Nanobody design against a DjlA N-terminal domain protein

An acidic, largely helical surface poses a chemical problem: a binder has to cover its nonpolar patches while paying for any water stripped from the charged groups among them. The target here, a co-chaperone DjlA N-terminal domain-containing protein from Pseudoalteromonas, presented such a surface to a 123-residue nanobody. All structures and outcomes below were model predictions, not experimental results.

Target sequence: MKFEQLLNHLDSGTCVDQLQTESVVDLAVLLMSIDGEVCEKELTVLNQWIEKLCWNSEIEAGLYISNMITHCRDVIAKGDIEHFIHHRMKHIVDAPIKELAYKLTTQLAKADGIVTESESSALKVIEAEL

Starting nanobody: QVQLQESGGGLVQPGGSLRLSCAASGDRIVLNDVGWYRQAPGHQRELVAVKTSELTTYYTESVKGRFTISRDNARKMVYLQMNSLKPEDTAVYYCNAEVLVVSGNWVTIKNYWGQGTQVTVSS

Structure prediction before any mutation:
């Protein structure tokens, strides 16, 4: 499935499976957290994508994201960023969903106008696994 | 429901030290930016210190080198170590936190304030 077809399916209400959705969200939360603070613009972007991806879990997406922010802060402090990215990218098996992960994380990194070195390095790791 | 509660205020002599604590309580909360403000009688509330992350900190000029803000994310605690206290530091000190608040599938940011703790510096 090509990325444009994925976008059309999301606009029509067709859902992505939950494991791949969680993996995209995990990567997004990593990028939101990588410089230490989470901003309202980034949360708005992520919330809009959650609605398009049709979150389907017993754990509400808001609680999932809140817990993942705490987890990603730990991953970043321990320097485990590349391992985290690799692990989550392995769970994304559809090429257009990998492309979504890269585009969403890029959008989040650019939300404040300047892409930091840490954000750029993380985006390169994601791009290498597309 | 999020609540912030300060403690550690009191009376101290000039040159003394105090450590203020702020406990955040509530279900499913994550602290974002945290800070301390103060208000002397007849004055507006003013910023003292803000900590946006473990690496990013701001202090108002009058307290630089004397005050240190810190946080413990696991315990949801915010601290202000105040050294070399001066009579001009006398005020009610307020904890402020941006909290990531969950509402179903959404995460938003809300600001919360503590009730304040009195710090009095007098000879």
């Amino acid at each position: 499935m090509k990325f444009e077809q994925l976008l059309n399916h999301l606009d029509s209400g067709t859902c992505v499976d939950q494991l791949q959705t969680e993996s995209v969200v995990d990567l997004a939360v990593l990028l939101m957290s990588i410089d230490g603070e989470v901003c309202e613009k980034e949360l708005t972007v992520l919330n809009q994508w959650i609605e398009k991806l049709c979150w389907n879990s017993e754990i509400e997406a808001g609680l999932y994201i809140s817990n993942m922010i705490t987890h990603c802060r730990d991953v970043i402090a321990k320097g485990d960023i590349e391992h985290f990215i690799h692990h989550r990218m392995k769970h994304i098996v559809d090429a257009p969903i990998k492309e979504l992960a890269y585009k969403l994380t890029t959008q989040l990194a650019k939300a404040d106008g300047i892409v930091t070195e840490s954000e750029s390095s993380a985006l390169k790791v994601i791009e290498a696994e597309l | 429901q999020v609540q912030l509660q300060e403690s550690g205020g009191g009376l101290v002599q000039p040159g003394g030290s105090l450590r203020l604590s702020c406990a955040a309580s509530g279900d499913r909360i994550v602290l974002n930016d945290v800070g301390w403000y103060r208000q002397a009688p007849g004055h507006q509330r003013e910023l003292v210190a803000v900590k946006t992350s473990e690496l990013t900190t701001y202090y108002t000029e009058s307290v630089k080198g004397r005050f240190t803000i810190s946080r413990d994310n696991a315990r949801k605690m915010v601290y202000l170590q105040m050294n070399s206290l001066k009579p001009e530091d006398t005020a009610v000190y307020y904890c402020n936190a941006e909290v990531l608040v969950v509402s179903g599938n959404w995460v938003t940011i809300k600001n919360y304030w503590g009730q304040g703790t009195q710090v009095t510096v007098s000879s």

Numbering is sequential along each chain rather than by an antibody scheme, and residues are the nanobody's unless marked as the target's. Each round mutated the best design so far, the incumbent, and was compared with it.

In round 1, V102N and I109L, both in CDR3, made predicted binding stronger. The starting nanobody had no reliable placement, but now N102 lay against target G62 and hydrogen-bonded to target S66, while L109 covered target C39, E40 and L43. Either mutation could have settled the pose, and both were kept.

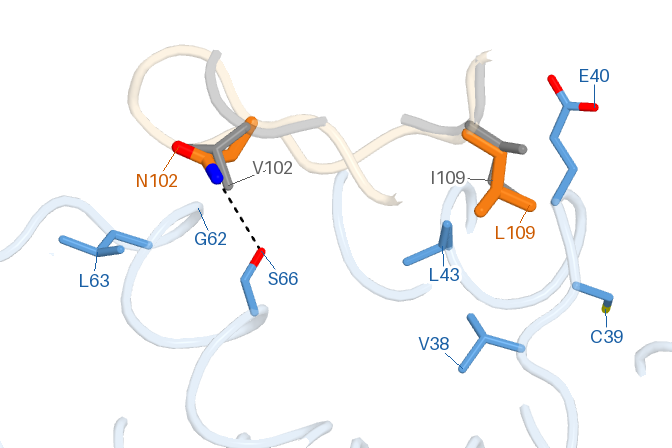
I109L and V102N near target E40, L43, G62 and S66, with old side chains gray, new ones orange and target residues blue. Here and below, any dashes link polar atoms that lie close in one sampled model; the discussion ignores those that don't recur across predictions.

In round 2, the CDR1 variant D33Q showed better modelled binding. D33 had held a negative charge close to target E37, whereas neutral glutamine only grazed it. Relief of that repulsion was the likely benefit, and Q33 stayed.

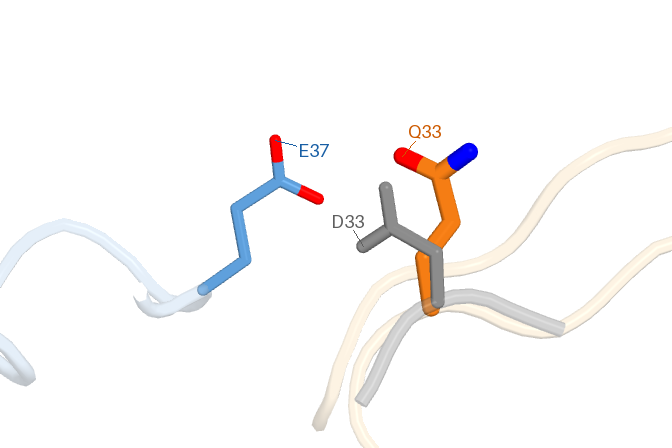
D33Q beside target E37.

Against the incumbent, round 3's E54D in CDR2 likely tied on binding. Neither acid touched the target consistently, so side-chain length probably mattered little. Elsewhere, R28 lost its contact with target L63. The mutation was set aside.

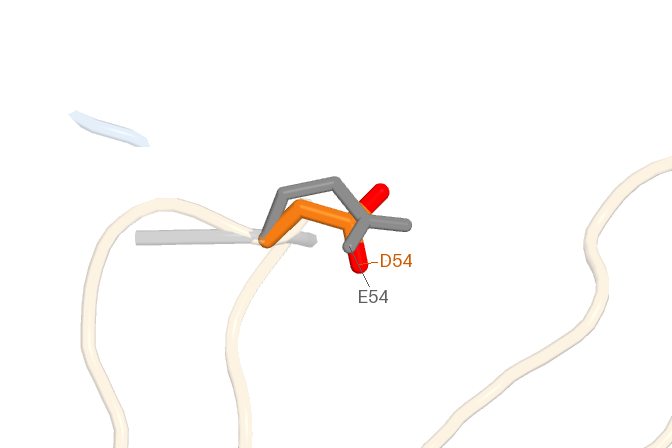
E54D, with no target residue near enough to draw.

The short version for L31Y in CDR1 with L109R, in round 4: likely far worse binding. The backbone of L31 had hydrogen-bonded to target R73, and L109 had combined its packing with a backbone bond to target E40. The variant could not be placed reliably and was dropped. Arginine may have suited target L43 poorly, though the tyrosine could also have been responsible.

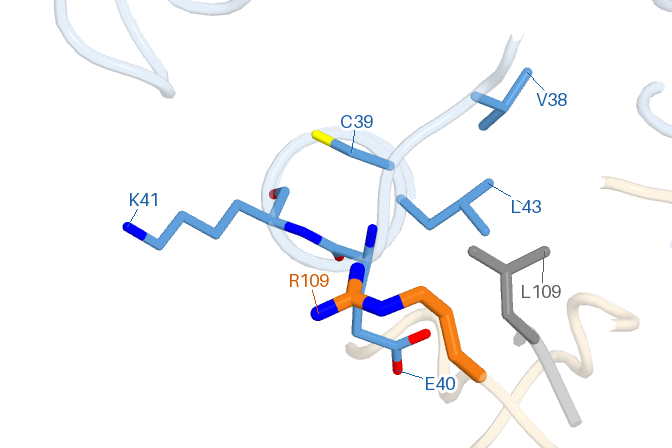
L109R overlaid on the earlier pose, near target C39, E40, K41 and L43.

In round 5, the CDR3 mutations L100D, N102L and L109V made predicted binding far weaker. L100 had rested on target L43 and I69, where burying a carboxylate would probably be costly. With no dependable pose, that effect could not be separated from removing the N102 hydrogen bond or shortening L109. The incumbent stood.

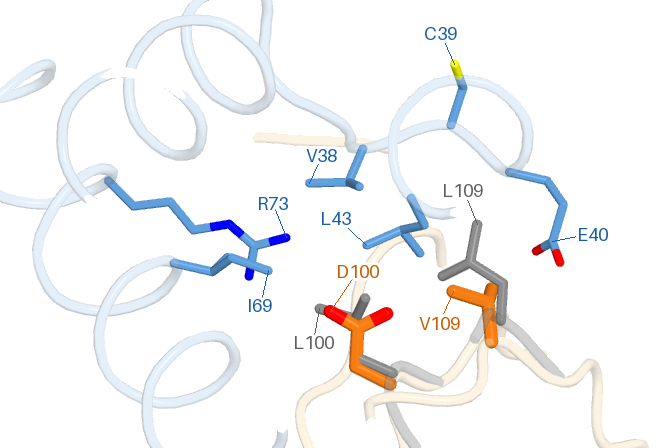
L109V and L100D overlaid on the earlier pose, near target V38, E40, L43 and I69.

In round 6, the variant with E54D, L55I and L100F showed better computed binding. F100 kept target L43 and I69 and also reached target V38, plausibly because the ring covered more of this hydrophobic patch. In CDR2, I55 met target D35, where leucine had made no lasting contact, and D54 stayed free. All three were kept, though round 3 suggested that D54 added little.

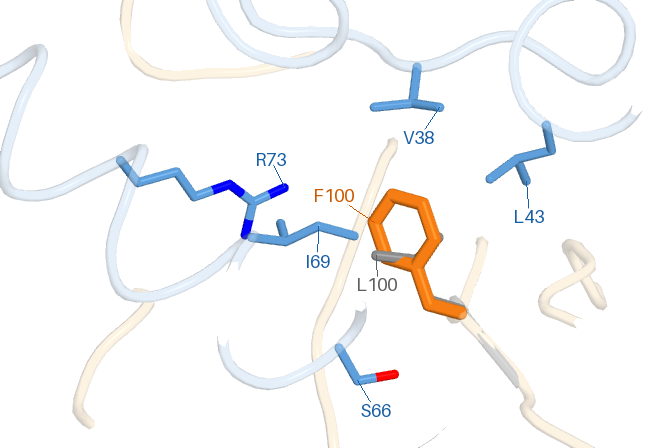
L100F among target V38, L43 and I69.

Against the incumbent, round 7's N32G in CDR1 and V99I in CDR3 likely won on binding. N32 had leaned on target V38 and hydrogen-bonded to its backbone; glycine merely brushed target R73, and neither residue at 99 engaged the target steadily. The pose shifted, giving R28 a salt bridge to target E60 and S53 a hydrogen bond to target D74, although D54 also approached that acid. L31 lost its bond to target R73, and T52 and S53 left target E37 and G36. Removing the asparagine may have allowed the move, but it was not tested alone. Both mutations were kept.

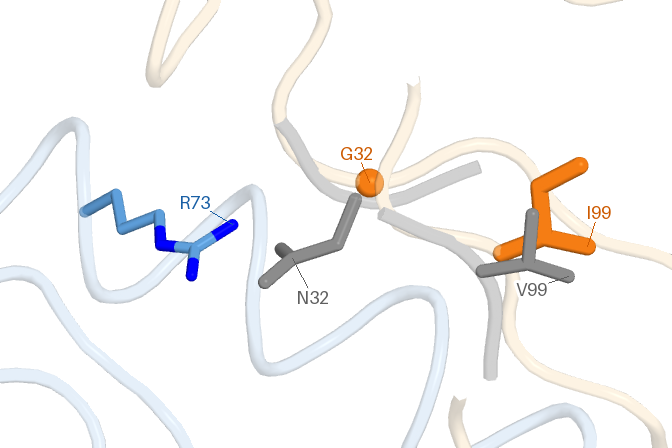
N32G and V99I with target R73, the old binder overlaid on the new pose.

The short version for S53N in CDR2, in round 8: likely much worse binding. Serine had sat against target R73 while bonding to target D74. Asparagine lay on target T70 instead, T52 and D54 picked up contacts with target D74, and F100 left target L43. The larger side chain apparently fitted poorly, and serine stayed.

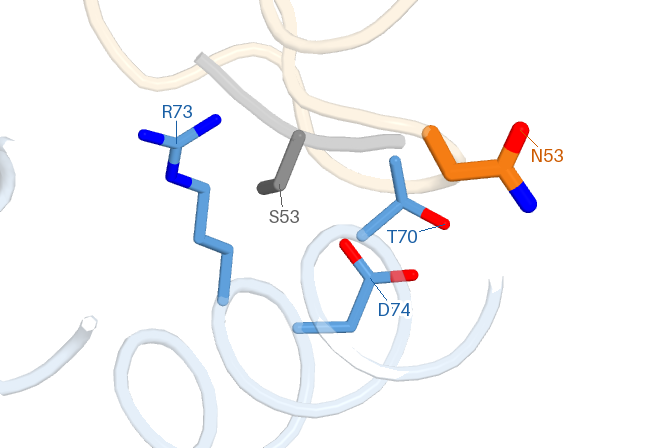
S53N near target T70, R73 and D74.

In round 9, I55L, E98Q and V107I made predicted binding far weaker. L55 lost the hold that isoleucine had on target D74, A77 and K78. In CDR3, Q98 gave up the salt bridge to target R73, and I107 traded target G62 for target S66. The pose moved, breaking the R28 bridge and the S53 bond to target D74, and bringing R71 near the like charge of target R73. Lost charge pairing probably contributed, and none of the three was kept.

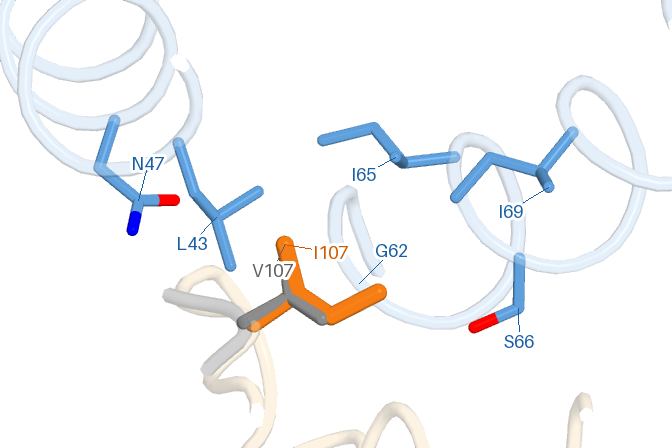
V107I near target N47, G62, I65 and S66.

In round 10, the V107I variant showed poorer modelled binding. Isoleucine retained valine's backbone bond to target N47 and its contacts with target G62 and I65, and added target S66, but N105 came off target I50. The extra carbon may have nudged the loop out of place. Valine stayed, and the smaller loss suggested that V107I explained only part of round 9.

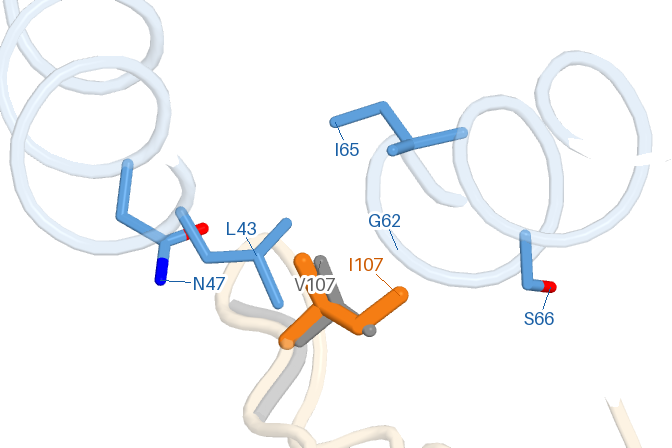
V107I among target L43, N47, G62, I65 and S66.

Against the incumbent, round 11's S53D and T108S likely lost heavily on binding. Aspartate moved onto target T70 and replaced the hydrogen bond to target D74 with a like charge beside it. CDR3 position 108 only skimmed target L43 either way, making D53 the likelier cause. Both were discarded.

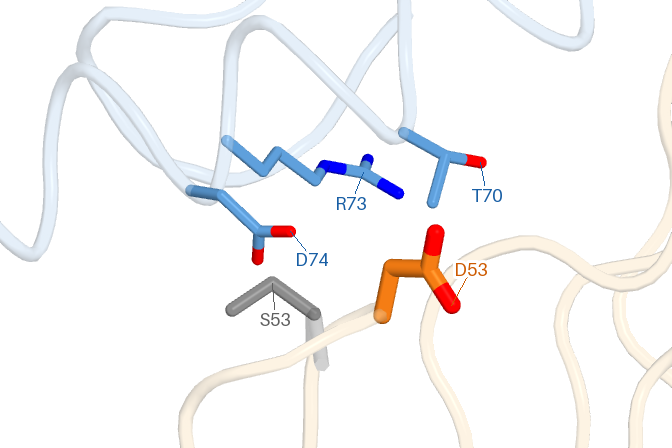
S53D near target T70, R73 and D74.

The short version for D54R, E98Y and L109W, in round 12: likely far worse binding. Arginine might have complemented target D74, but tyrosine removed the charge paired with target R73, and tryptophan may have been too bulky where leucine met target V38 and L43. No trustworthy pose emerged to distinguish these effects, and the incumbent remained.

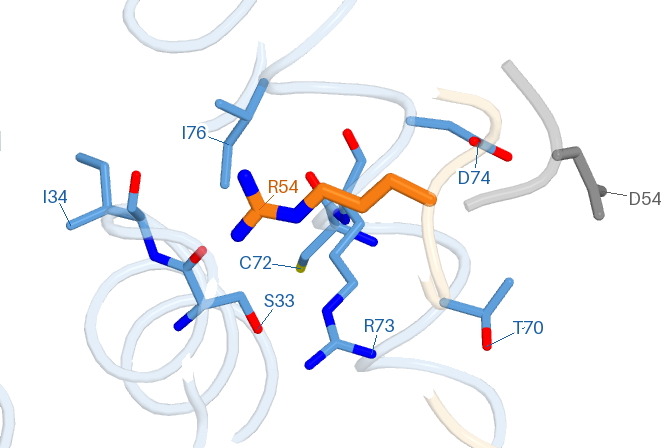
D54R overlaid on the earlier pose, near target T70, R73 and D74.

In round 13, N102I made predicted binding stronger. Isoleucine stayed against target G62 but gave up the hydrogen bond to target S66, and F100 slipped off target L43. Those losses did not explain the gain, although a nonpolar side chain may have been cheaper to bury against glycine. I102 was kept.

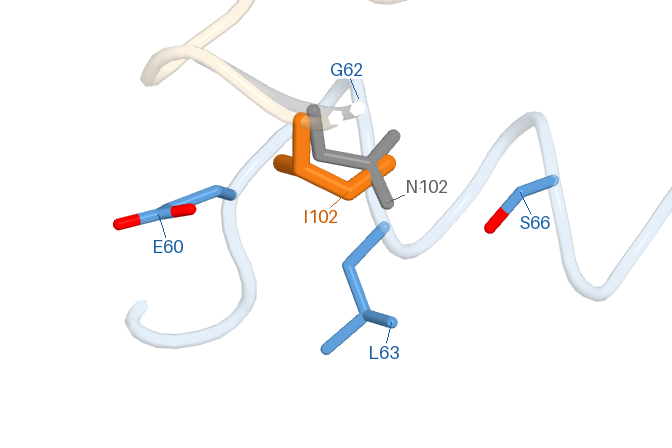
N102I near target G62, L63 and S66.

In round 14, the variant with T52I, S103R and N111H showed better computed binding. In CDR2, I52 settled against target R73, which threonine had hardly reached, perhaps using the arginine's aliphatic stem. In CDR3, position 103 still had no consistent contact, while H111 newly grazed target E37. The contacts pointed to I52 without isolating it, and all three were carried forward.

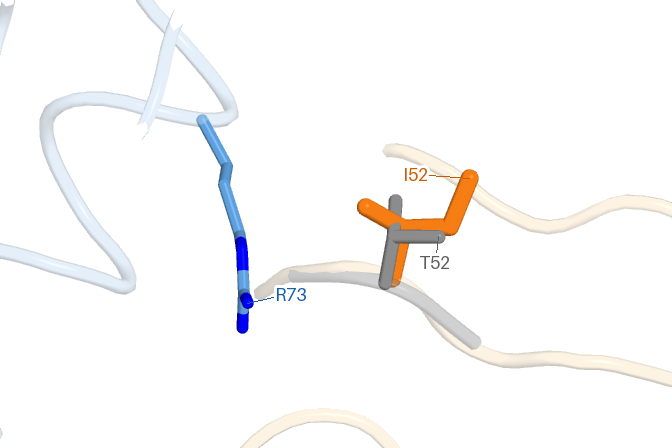
T52I beside target R73.

Against the incumbent, round 15's I52Y and F100R likely lost by a wide margin on binding. F100 had by then been covering target L43, S66 and I69, a mostly nonpolar surface probably ill suited to arginine, and tyrosine may have crowded target R73. The variant had no reliable placement and was rejected.

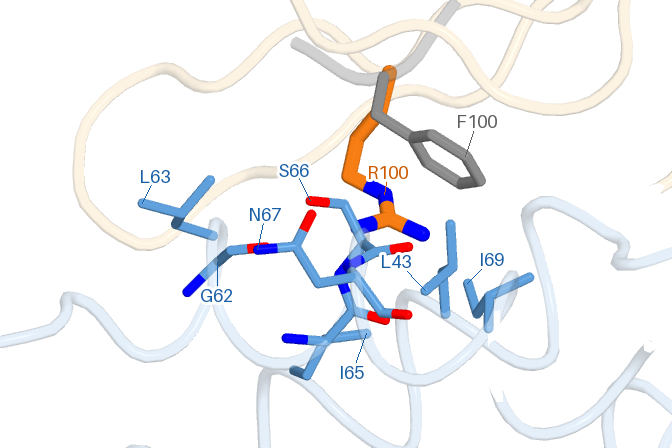
F100R overlaid on the earlier pose, near target L43, S66 and I69.

The short version for S53A, W106N and T108F, in round 16: likely no change in binding. Alanine lost the hydrogen bond but nestled against target T70, R73 and D74, while the backbones of D54 and T56 bonded to target D74. In CDR3, N106 kept target N47 but lost target E51, and F108 made only glancing contacts. I55 left target K78. Gains and losses may have cancelled, and the incumbent stayed.

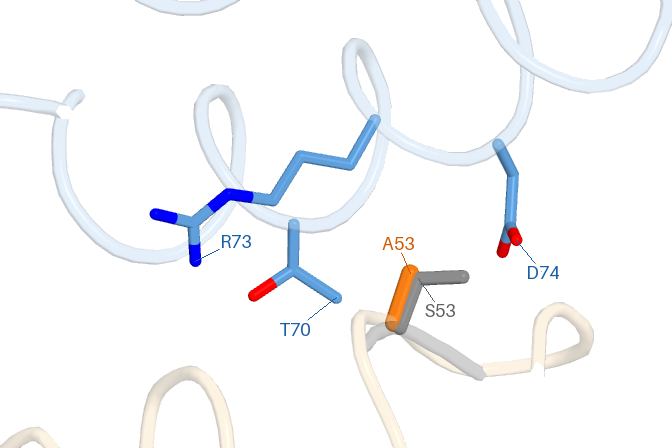
S53A near target T70, R73 and D74.

The best design was the one from round 14, predicted to bind far better than the start. It carried N32G, D33Q, T52I, E54D, L55I, V99I, L100F, V102I, S103R, I109L and N111H.

Final nanobody: QVQLQESGGGLVQPGGSLRLSCAASGDRIVLGQVGWYRQAPGHQRELVAVKISDITTYYTESVKGRFTISRDNARKMVYLQMNSLKPEDTAVYYCNAEIFVIRGNWVTLKHYWGQGTQVTVSS

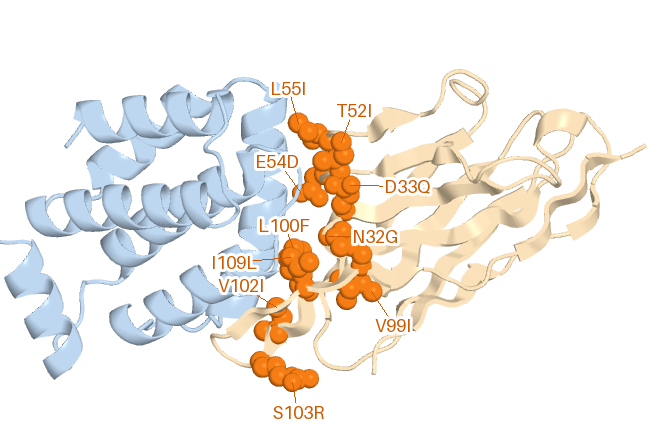
The whole final complex, target pale blue and nanobody pale orange, with side chains that differ from the start as orange spheres.

The predictions favored a largely hydrophobic CDR3 face: phenylalanine at 100 over target L43 and I69, isoleucine at 102 on target G62 and L63, compact valine at 107 against target I65, and leucine at 109 by target V38 and L43. N105 and W106 extended this face, and backbone hydrogen bonds tied G104 and V107 to target G62 and N47. In CDR2, the favored designs had isoleucines at 52 and 55 along the target helix from R73 to K78, and a small residue at 53, either serine or possibly alanine. Two salt bridges completed the modelled interface, R28 with target E60 and E98 with target R73.

The predictions disfavored acids at 33 and 53 beside the target's own, although D54 was tolerated near target D74. They also disfavored asparagine at 53 and isoleucine at 107. On the less direct evidence of combined mutations, they argued against charge at 100, replacing L109 and neutralizing E98.